Researcher: What surface does the binder cover on this target, a bacterial alpha-2-macroglobulin MG10 domain-containing protein? The binder is a nanobody, numbered sequentially along its chain.

The target sequence is MNITGYPLQAPHPSSEVLKIKRTYMDLNGNPISIDRLSSGDLVAVRLDIQADRNVPDALVVDLLPAGLELENQNLAAASASLADSAPNLAEAIQDMQQANIRHTEYRDDRFVSQVAVEEYRPVTLVYLARAVTPGKYSVPAPQVESMYIPSWRATGVTPATLEVVR

The starting nanobody is DVQLVESGGGLVQAGGSLGLSCAASGTIRSLYNMGWYRQAPGKQREMVATSASEDMIFYADSAKGRFTISRDNAKNTVYLQMNSLKPEDTAVYYCNYLDPRRPRGEGDYWGQGTQVTVSS

Modelled complex:
Amino acid sequence: MNITGYPLQAPHPSSEVLKIKRTYMDLNGNPISIDRLSSGDLVAVRLDIQADRNVPDALVVDLLPAGLELENQNLAAASASLADSAPNLAEAIQDMQQANIRHTEYRDDRFVSQVAVEEYRPVTLVYLARAVTPGKYSVPAPQVESMYIPSWRATGVTPATLEVVR
Amino acid sequence: DVQLVESGGGLVQAGGSLGLSCAASGTIRSLYNMGWYRQAPGKQREMVATSASEDMIFYADSAKGRFTISRDNAKNTVYLQMNSLKPEDTAVYYCNYLDPRRPRGEGDYWGQGTQVTVSS
Repeated sequence: MNITGYPLQAPHPSSEVLKIKRTYMDLNGNPISIDRLSSGDLVAVRLDIQADRNVPDALVVDLLPAGLELENQNLAAASASLADSAPNLAEAIQDMQQANIRHTEYRDDRFVSQVAVEEYRPVTLVYLARAVTPGKYSVPAPQVESMYIPSWRATGVTPATLEVVR
Repeated sequence: DVQLVESGGGLVQAGGSLGLSCAASGTIRSLYNMGWYRQAPGKQREMVATSASEDMIFYADSAKGRFTISRDNAKNTVYLQMNSLKPEDTAVYYCNYLDPRRPRGEGDYWGQGTQVTVSS
């Protein structure tokens, strides 16, 4: 039970079925901070999901801060060419290709994926985003929940803010 | 191929503490799940704690608040610190390594187990 008890605004049941972690990476596969990006920078976004039981209907939603836009890249074609220069990113893309993904949607403001998550077997999702509009933005946390059992849900950690500069 | 080397375990009085260690070697992936399961006589093996990363940790209800799993990714090693031990924690503790891309039973590796005995 992780940090329960805040005063206690409507505490939820203590069982945590799902967990989600977001990692931002450059295109060499290195984890990066996004607290400051240059306009035009391309960022890989890695989402790792795990469950303590089978969740065949997990819905992953990752809202983008307003200064970023989704890139609709063909990641499958890129993974082989990245193997030497960005092995961590290439592996993450290969992991995603092997995931049981039922649906993926690249909306203007969010990445959405419906995926089956097996007990204790992490699932990796990857998408690309580009810093576009200079400004300061809040960064929403990534979320996952069961479409069938709503109390099975998790919110990941977020750096909270992003600045895009020219 | 993955090989697991466990250490720790032993006899301890109720209320005491023990630390377990498990190092994985061989062909290790960058993403994998490692953790600890236990099996008491006449019972099924059960998960105690697992970790896929520093931020993706699960504990069994019986372990929460008393046990802490941690990992050293540079050494591909997981640790289980067990505090406030109770007689019902008596079991053989098994280290597990799981490759999430291989079918169950083909990418799961198990240690030989280490006995933990908690006396009254």

Modeller: It covers a patch of strands, with an adjoining loop and helix. CDR2 lies across the strands near target Lys19 and Gln50, while CDR1 and CDR3 reach the loop from target Tyr120 to Pro122 and the helix bearing target Glu91 and Asp95. All structures and outcomes here are computed predictions, not measurements. Each variant is compared with the reference, the best design so far.

Researcher: Binder Leu98, in CDR3, rests against target Arg121. What does Leu98Pro do?

Modeller: The calculation disfavors it. Proline hardly reaches that arginine. Binder Asp108 gains a salt bridge there, but binder Ser30 loses its hydrogen bond to target Glu91, and binder Leu31 and Pro100 leave target Pro122. Proline probably both removes useful bulk and distorts the loop.

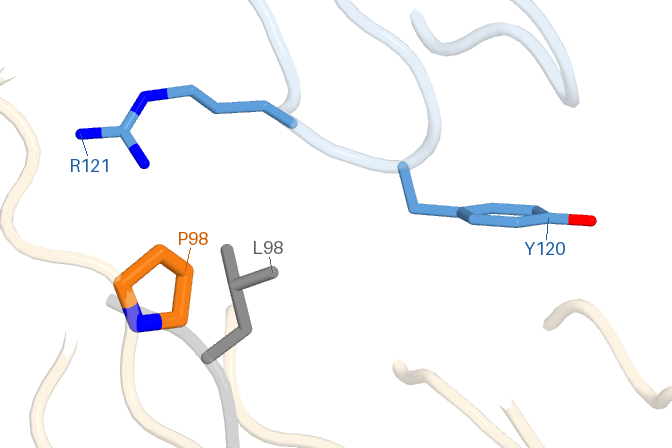
Leu98Pro beside target Tyr120 and Arg121, with the old side chain gray, the new one orange and target residues blue. Here and below, any dashes link polar atoms that lie close in one sampled model; some don't hold up in repeat predictions, and the text doesn't count them.

Researcher: What about Met56Asp, Phe58Ser and Leu98Tyr together? The methionine covers target Lys19, Lys21 and Asp48 through Gln50; the phenylalanine covers target Val17, Lys19, Gln50 through Asp52, and Tyr120.

Modeller: This variant is strongly disfavored, and no reliable binding arrangement emerges. Replacing broad nonpolar side chains with small polar ones plausibly strips CDR2 of its packing, though the tyrosine may contribute too.

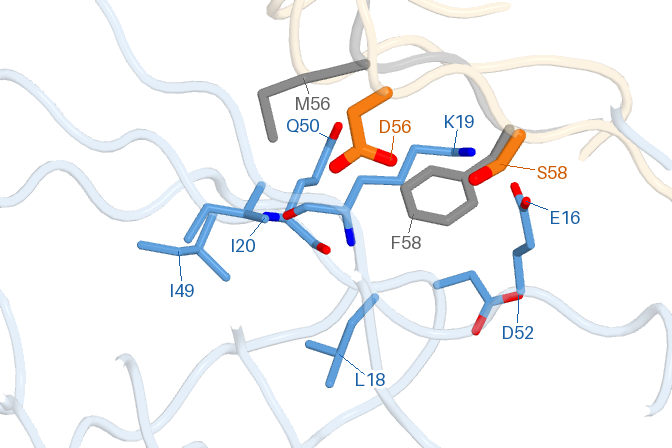
Phe58Ser and Met56Asp overlaid on the reference pose, near target Lys19, Ile49, Gln50 and Asp52.

Researcher: Binder Arg101 forms a salt bridge with target Asp95 and leans on target Gln98. How does Arg101Phe fare?

Modeller: The calculation strongly disfavors it. The nanobody shifts, and the ring settles against target Ala92, Met96, Thr124 and Val126. CDR1 loses its hydrogen bonds to target Glu91 and Gln50, and binder Asp99 ends up near target Asp95, like charge against like. The arginine's positive charge seems to anchor the binder on this acidic helix.

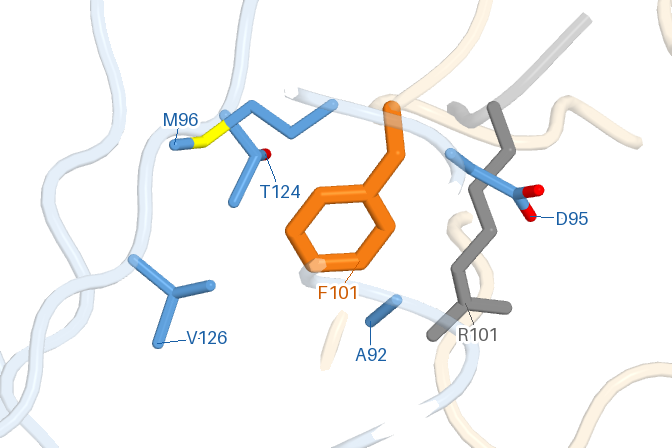
Arg101Phe with the reference overlaid on the variant's pose, among target Ala92, Asp95, Met96, Thr124 and Val126.

Researcher: Binder Pro100 sits against target Pro122. What happens with Pro100Val?

Modeller: It is disfavored. Valine keeps that contact, packs against target Arg121 and makes a backbone hydrogen bond to it. However, binder Arg29 loses its salt bridges to target Glu91 and Asp95, so the local gain may come at the expense of CDR1.

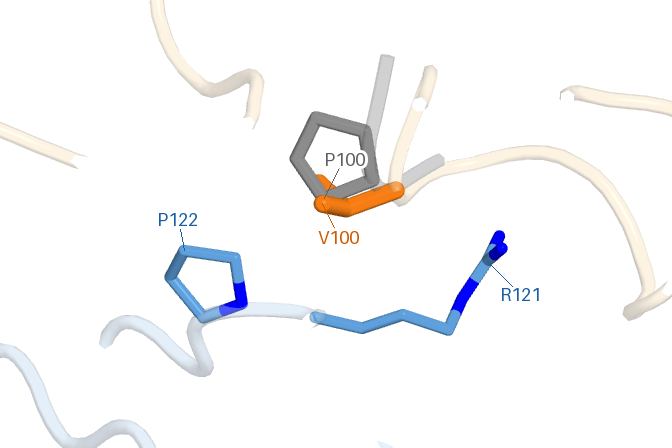
Pro100Val beside target Arg121 and Pro122.

Researcher: And Pro100Tyr, at that same contact with target Pro122?

Modeller: The calculation disfavors this too. Tyrosine makes the same local contacts as valine, with the same losses at binder Arg29, and binder Leu31 also leaves target Pro122. Since such different replacements behave alike, proline's rigid ring may be what keeps the loops suitably arranged.

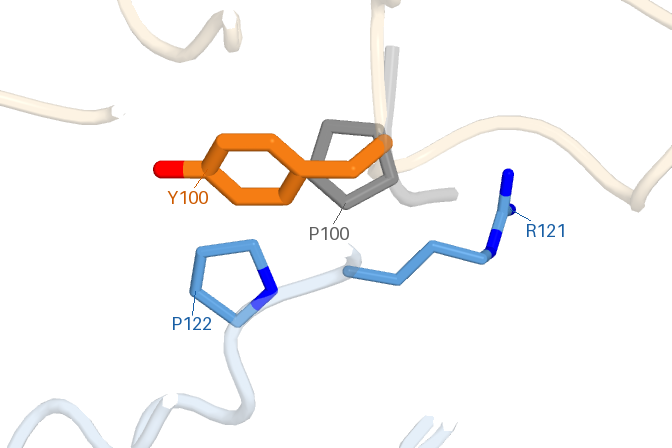
Pro100Tyr next to target Arg121 and Pro122.

Researcher: Binder Arg102 hydrogen-bonds through its backbone to target Arg121. What about Arg102Thr?

Modeller: The prediction is essentially unchanged, so the starting design remains the reference. Threonine keeps the bond, as one would expect for a contact that needs no particular side chain.

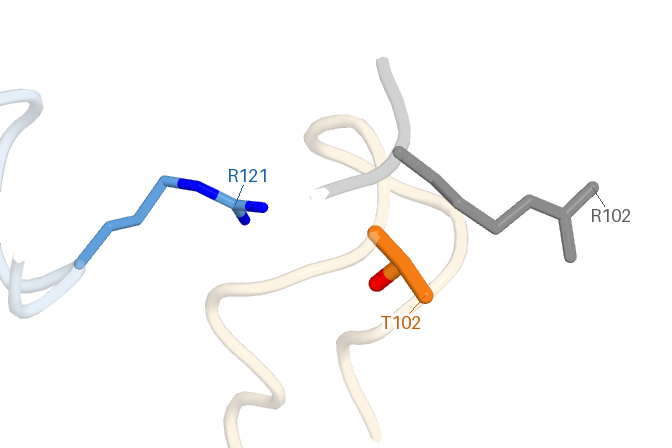
Arg102Thr beside target Arg121.

Researcher: Consider Leu31Asn, Glu54Ser and Arg102Leu. Binder Leu31 touches target Pro122, binder Glu54 has no stable partner, and binder Arg102 has that backbone bond.

Modeller: The combination is favored by the calculation and becomes the reference. Binder Asn31 hydrogen-bonds to target Asp95 and Thr124, while binder Asn33 takes up packing on target Pro122. Binder Ser54 rests against target Asp48 and makes a backbone hydrogen bond to target Lys21, and binder Leu102 preserves the backbone bond. New polar partners and less negative charge near target Asp48 could both help, but no single substitution can take the credit.

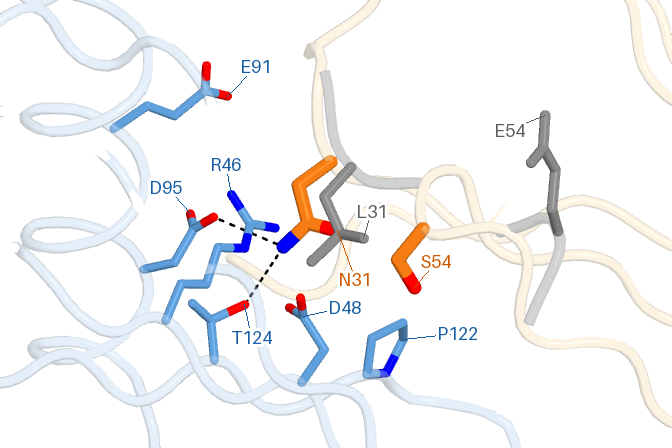
Leu31Asn and Glu54Ser near target Asp48, Asp95, Pro122 and Thr124.

Researcher: Binder Asp108, in CDR3, makes no lasting contact with the target. Does Asp108Glu matter?

Modeller: The calculation favors it, and it joins the reference. Glutamate has no lasting contact either, so the contacts do not explain the gain.

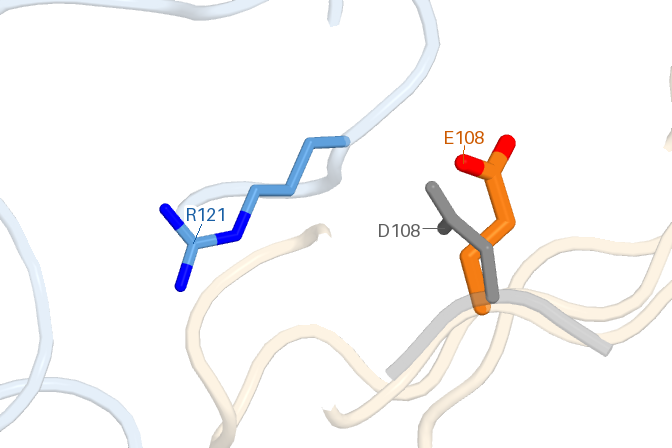
Asp108Glu, shown with target Arg121.

Researcher: How about Ser54Ala, Leu98Ile and Leu102Phe? The serine meets target Lys21 and Asp48, and both leucines meet target Arg121.

Modeller: Together they are disfavored. Each new residue keeps its predecessor's contacts, but binder Asn31 loses its hydrogen bond to target Asp95, and binder Pro100 trades a backbone bond to target Arg121 for packing. Those lost bonds may outweigh the packing gained, though it is unclear which substitution is responsible.

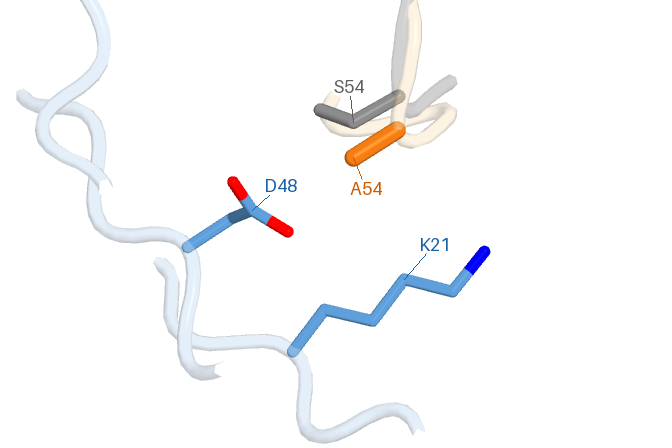
Ser54Ala beside target Lys21 and Asp48.

Researcher: Binder Thr50, in CDR2, lies against target Tyr120. What is predicted for Thr50Tyr?

Modeller: It is heavily disfavored. The new ring still meets target Tyr120, but binder Ser30 and Asn31 lose their hydrogen bonds to target Glu91, Asp95 and Thr124, and binder Arg104 comes near the like-charged target Arg121. The extra bulk probably pries CDR1 away from its partners.

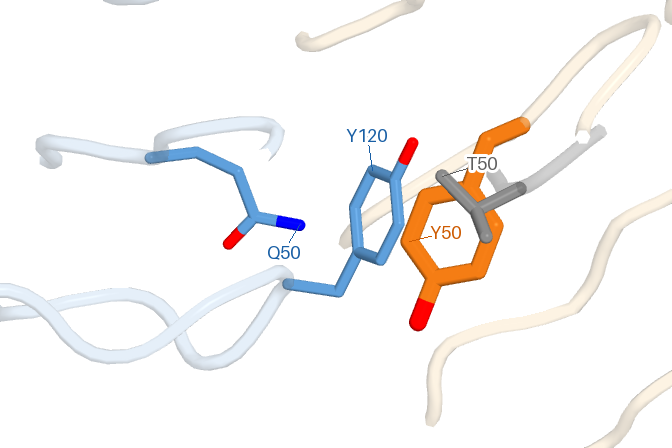
Thr50Tyr near target Gln50 and Tyr120.

Researcher: Take Asn33Tyr, Arg101Glu and Pro103Phe. Binder Asn33 hydrogen-bonds to target Gln50 and the backbone of target Tyr120, besides touching target Pro122. The arginine engages target Glu91, Gln94, Asp95 and Gln98, and the proline grazes target Arg121.

Modeller: The calculation strongly disfavors the set and yields no dependable pose. Glutamate facing an acidic helix should be repelled, and tyrosine is unlikely to reproduce asparagine's bonds. Their separate effects, and the phenylalanine's, cannot be told apart here.

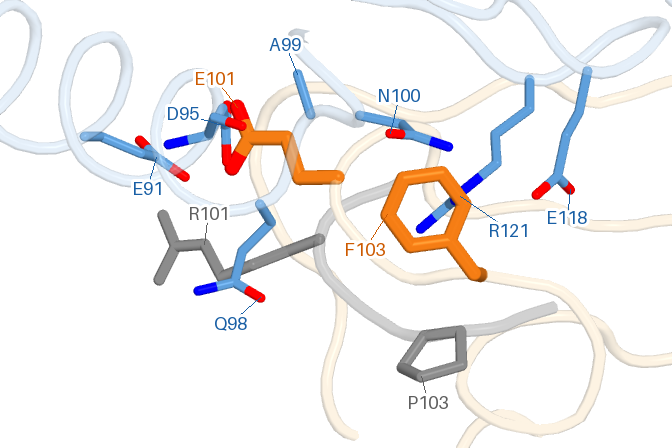
Arg101Glu and Pro103Phe overlaid on the reference pose, near target Glu91, Asp95, Gln98, Glu118 and Arg121.

Researcher: What does Asn33Leu do alone, at that junction of target Gln50, Tyr120 and Pro122?

Modeller: It too is strongly disfavored. Leucine merely packs against target Tyr120. It is close to asparagine in size but has no side-chain hydrogen-bonding groups, which suggests this position needs the amide's polarity.

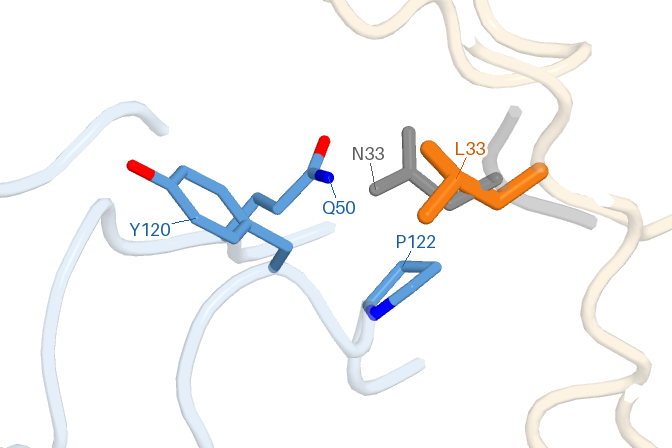
Asn33Leu among target Gln50, Tyr120 and Pro122.

Researcher: Binder Ala52, in CDR2, now only brushes target Gln50 and Pro122. And Ala52Ser?

Modeller: This one is favored by the calculation and carried into the reference. Serine brushes the same residues, and binder Asp55 loses a salt bridge to target Lys21. A small hydroxyl may suit these partly polar surroundings, but no new contact accounts for the result.

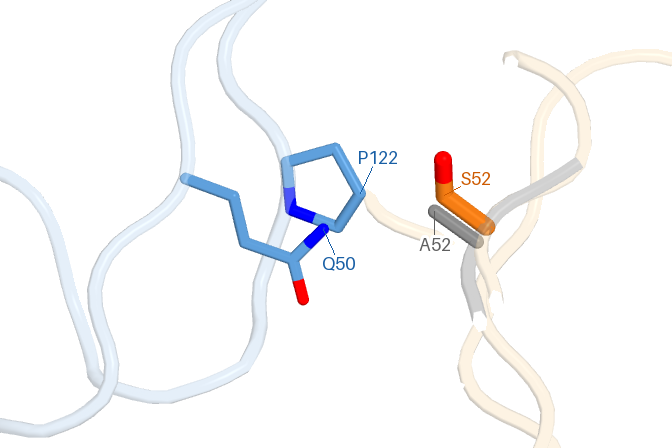
Ala52Ser near target Gln50 and Pro122.

Researcher: What about Ser54Arg, Phe58His and Arg104Phe? The serine meets target Lys21 and Asp48, and the phenylalanine spans target Lys19, Gln50 through Asp52, and Tyr120. Binder Arg104 forms a salt bridge with target Glu118 and a hydrogen bond to the backbone of target Glu119.

Modeller: The calculation disfavors them by a wide margin. Binder Arg54 gains bonds to target Asp48 and Thr124 but sits against the positive target Arg46. Histidine keeps the old ring's partners, while binder Phe104 only skims target Glu118 and Arg121. Repulsion at binder position 54 and the lost bonds at 104 are both plausible causes.

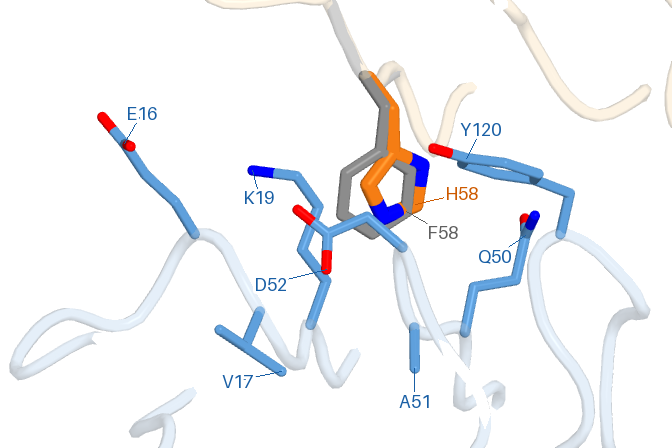
Phe58His among target Lys19, Gln50, Ala51, Asp52 and Tyr120.

Researcher: And Ser52Met, Phe58Tyr and Leu102Tyr? The serine lightly touches target Gln50 and Pro122, the phenylalanine has that broad footprint, and the leucine's backbone bonds to target Arg121.

Modeller: This variant is disfavored. Methionine packs against target Asp48 and Pro122, binder Tyr58 adds hydrogen bonds to the backbone of target Val17, Gln50 and Ala51, and binder Tyr102 keeps the backbone bond. Binder Asp55 regains its salt bridge. Yet binder Ser54 loses its bond to target Lys21, and binder Arg101 its hydrogen bonds to target Glu91 and Gln94. The added bulk may unsettle established contacts.

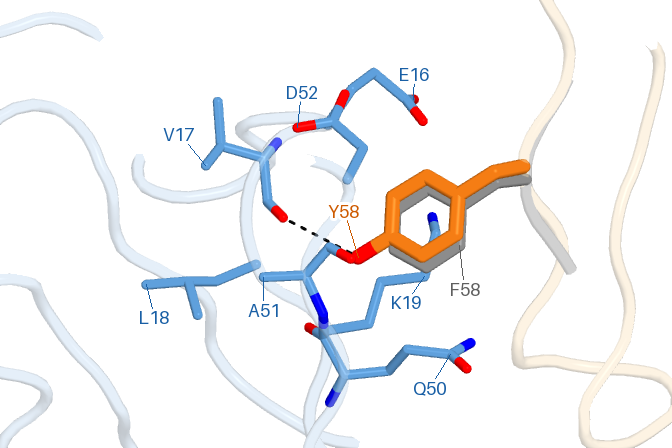
Phe58Tyr near target Val17, Lys19, Gln50, Ala51 and Asp52.

Researcher: How do Leu98Phe, Pro100Ile and Pro103Ser fare? All these binder positions meet target Arg121, Pro103 only faintly, and binder Pro100 also touches target Pro122.

Modeller: They are strongly disfavored by the calculation. Local contacts persist, and isoleucine adds packing on target Arg121. However, binder Asn31 loses target Thr124, binder Asn33 loses target Pro122, and binder Arg101 loses target Gln98. Removing the prolines may loosen CDR3, consistent with the earlier substitutions at position 100, although the phenylalanine could also interfere.

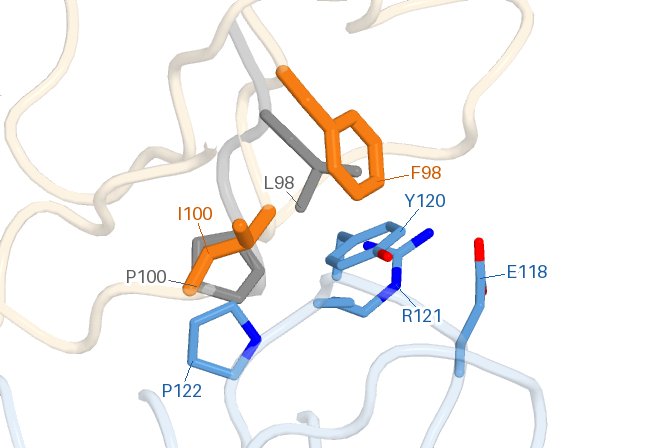
Pro100Ile and Leu98Phe beside target Glu118, Tyr120, Arg121 and Pro122.

Researcher: Which design comes out best overall?

Modeller: The one carrying Leu31Asn, Ala52Ser, Glu54Ser, Arg102Leu and Asp108Glu. The calculation strongly favors it over the start, and its interface is predicted with confidence.

Its sequence is DVQLVESGGGLVQAGGSLGLSCAASGTIRSNYNMGWYRQAPGKQREMVATSSSSDMIFYADSAKGRFTISRDNAKNTVYLQMNSLKPEDTAVYYCNYLDPRLPRGEGEYWGQGTQVTVSS

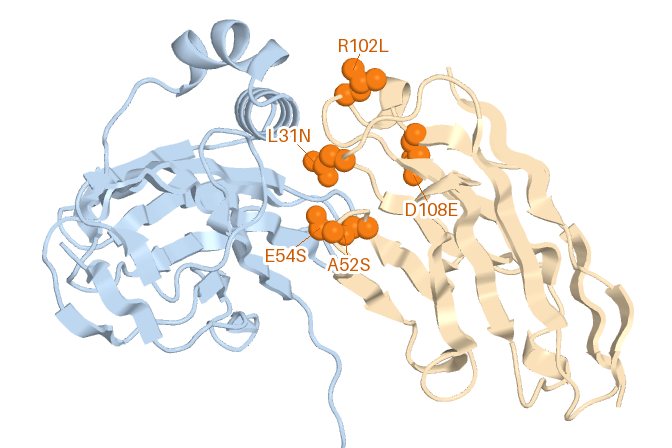
The whole final complex, with the target pale blue, the binder pale orange and side chains that differ from the start as orange spheres.

Researcher: So what does this target want from a binder?

Modeller: The predictions favor positive and polar side chains facing the acidic helix: binder Arg101, supported by Arg29, Ser30 and Asn31. They favor asparagine at binder position 33, linking target Gln50 and Tyr120. Along the target's Glu118 to Pro122 loop, the favored design keeps binder Leu98 for packing, Pro100 probably for shape and Arg104 for charge, while position 102 works through its backbone and tolerates some variety.

Over the strands, it has broad nonpolar binder Met56 and Phe58 beside small, polar Thr50, Ser52 and Ser54, though evidence for positions 54, 56, 58 and 104 comes only from combined substitutions. The predictions argue against removing the positive charge at 101, putting a nonpolar residue at 33, adding bulk at 50 or replacing proline at 100. Extra local contacts tend to be disfavored when existing hydrogen bonds and salt bridges are lost in exchange.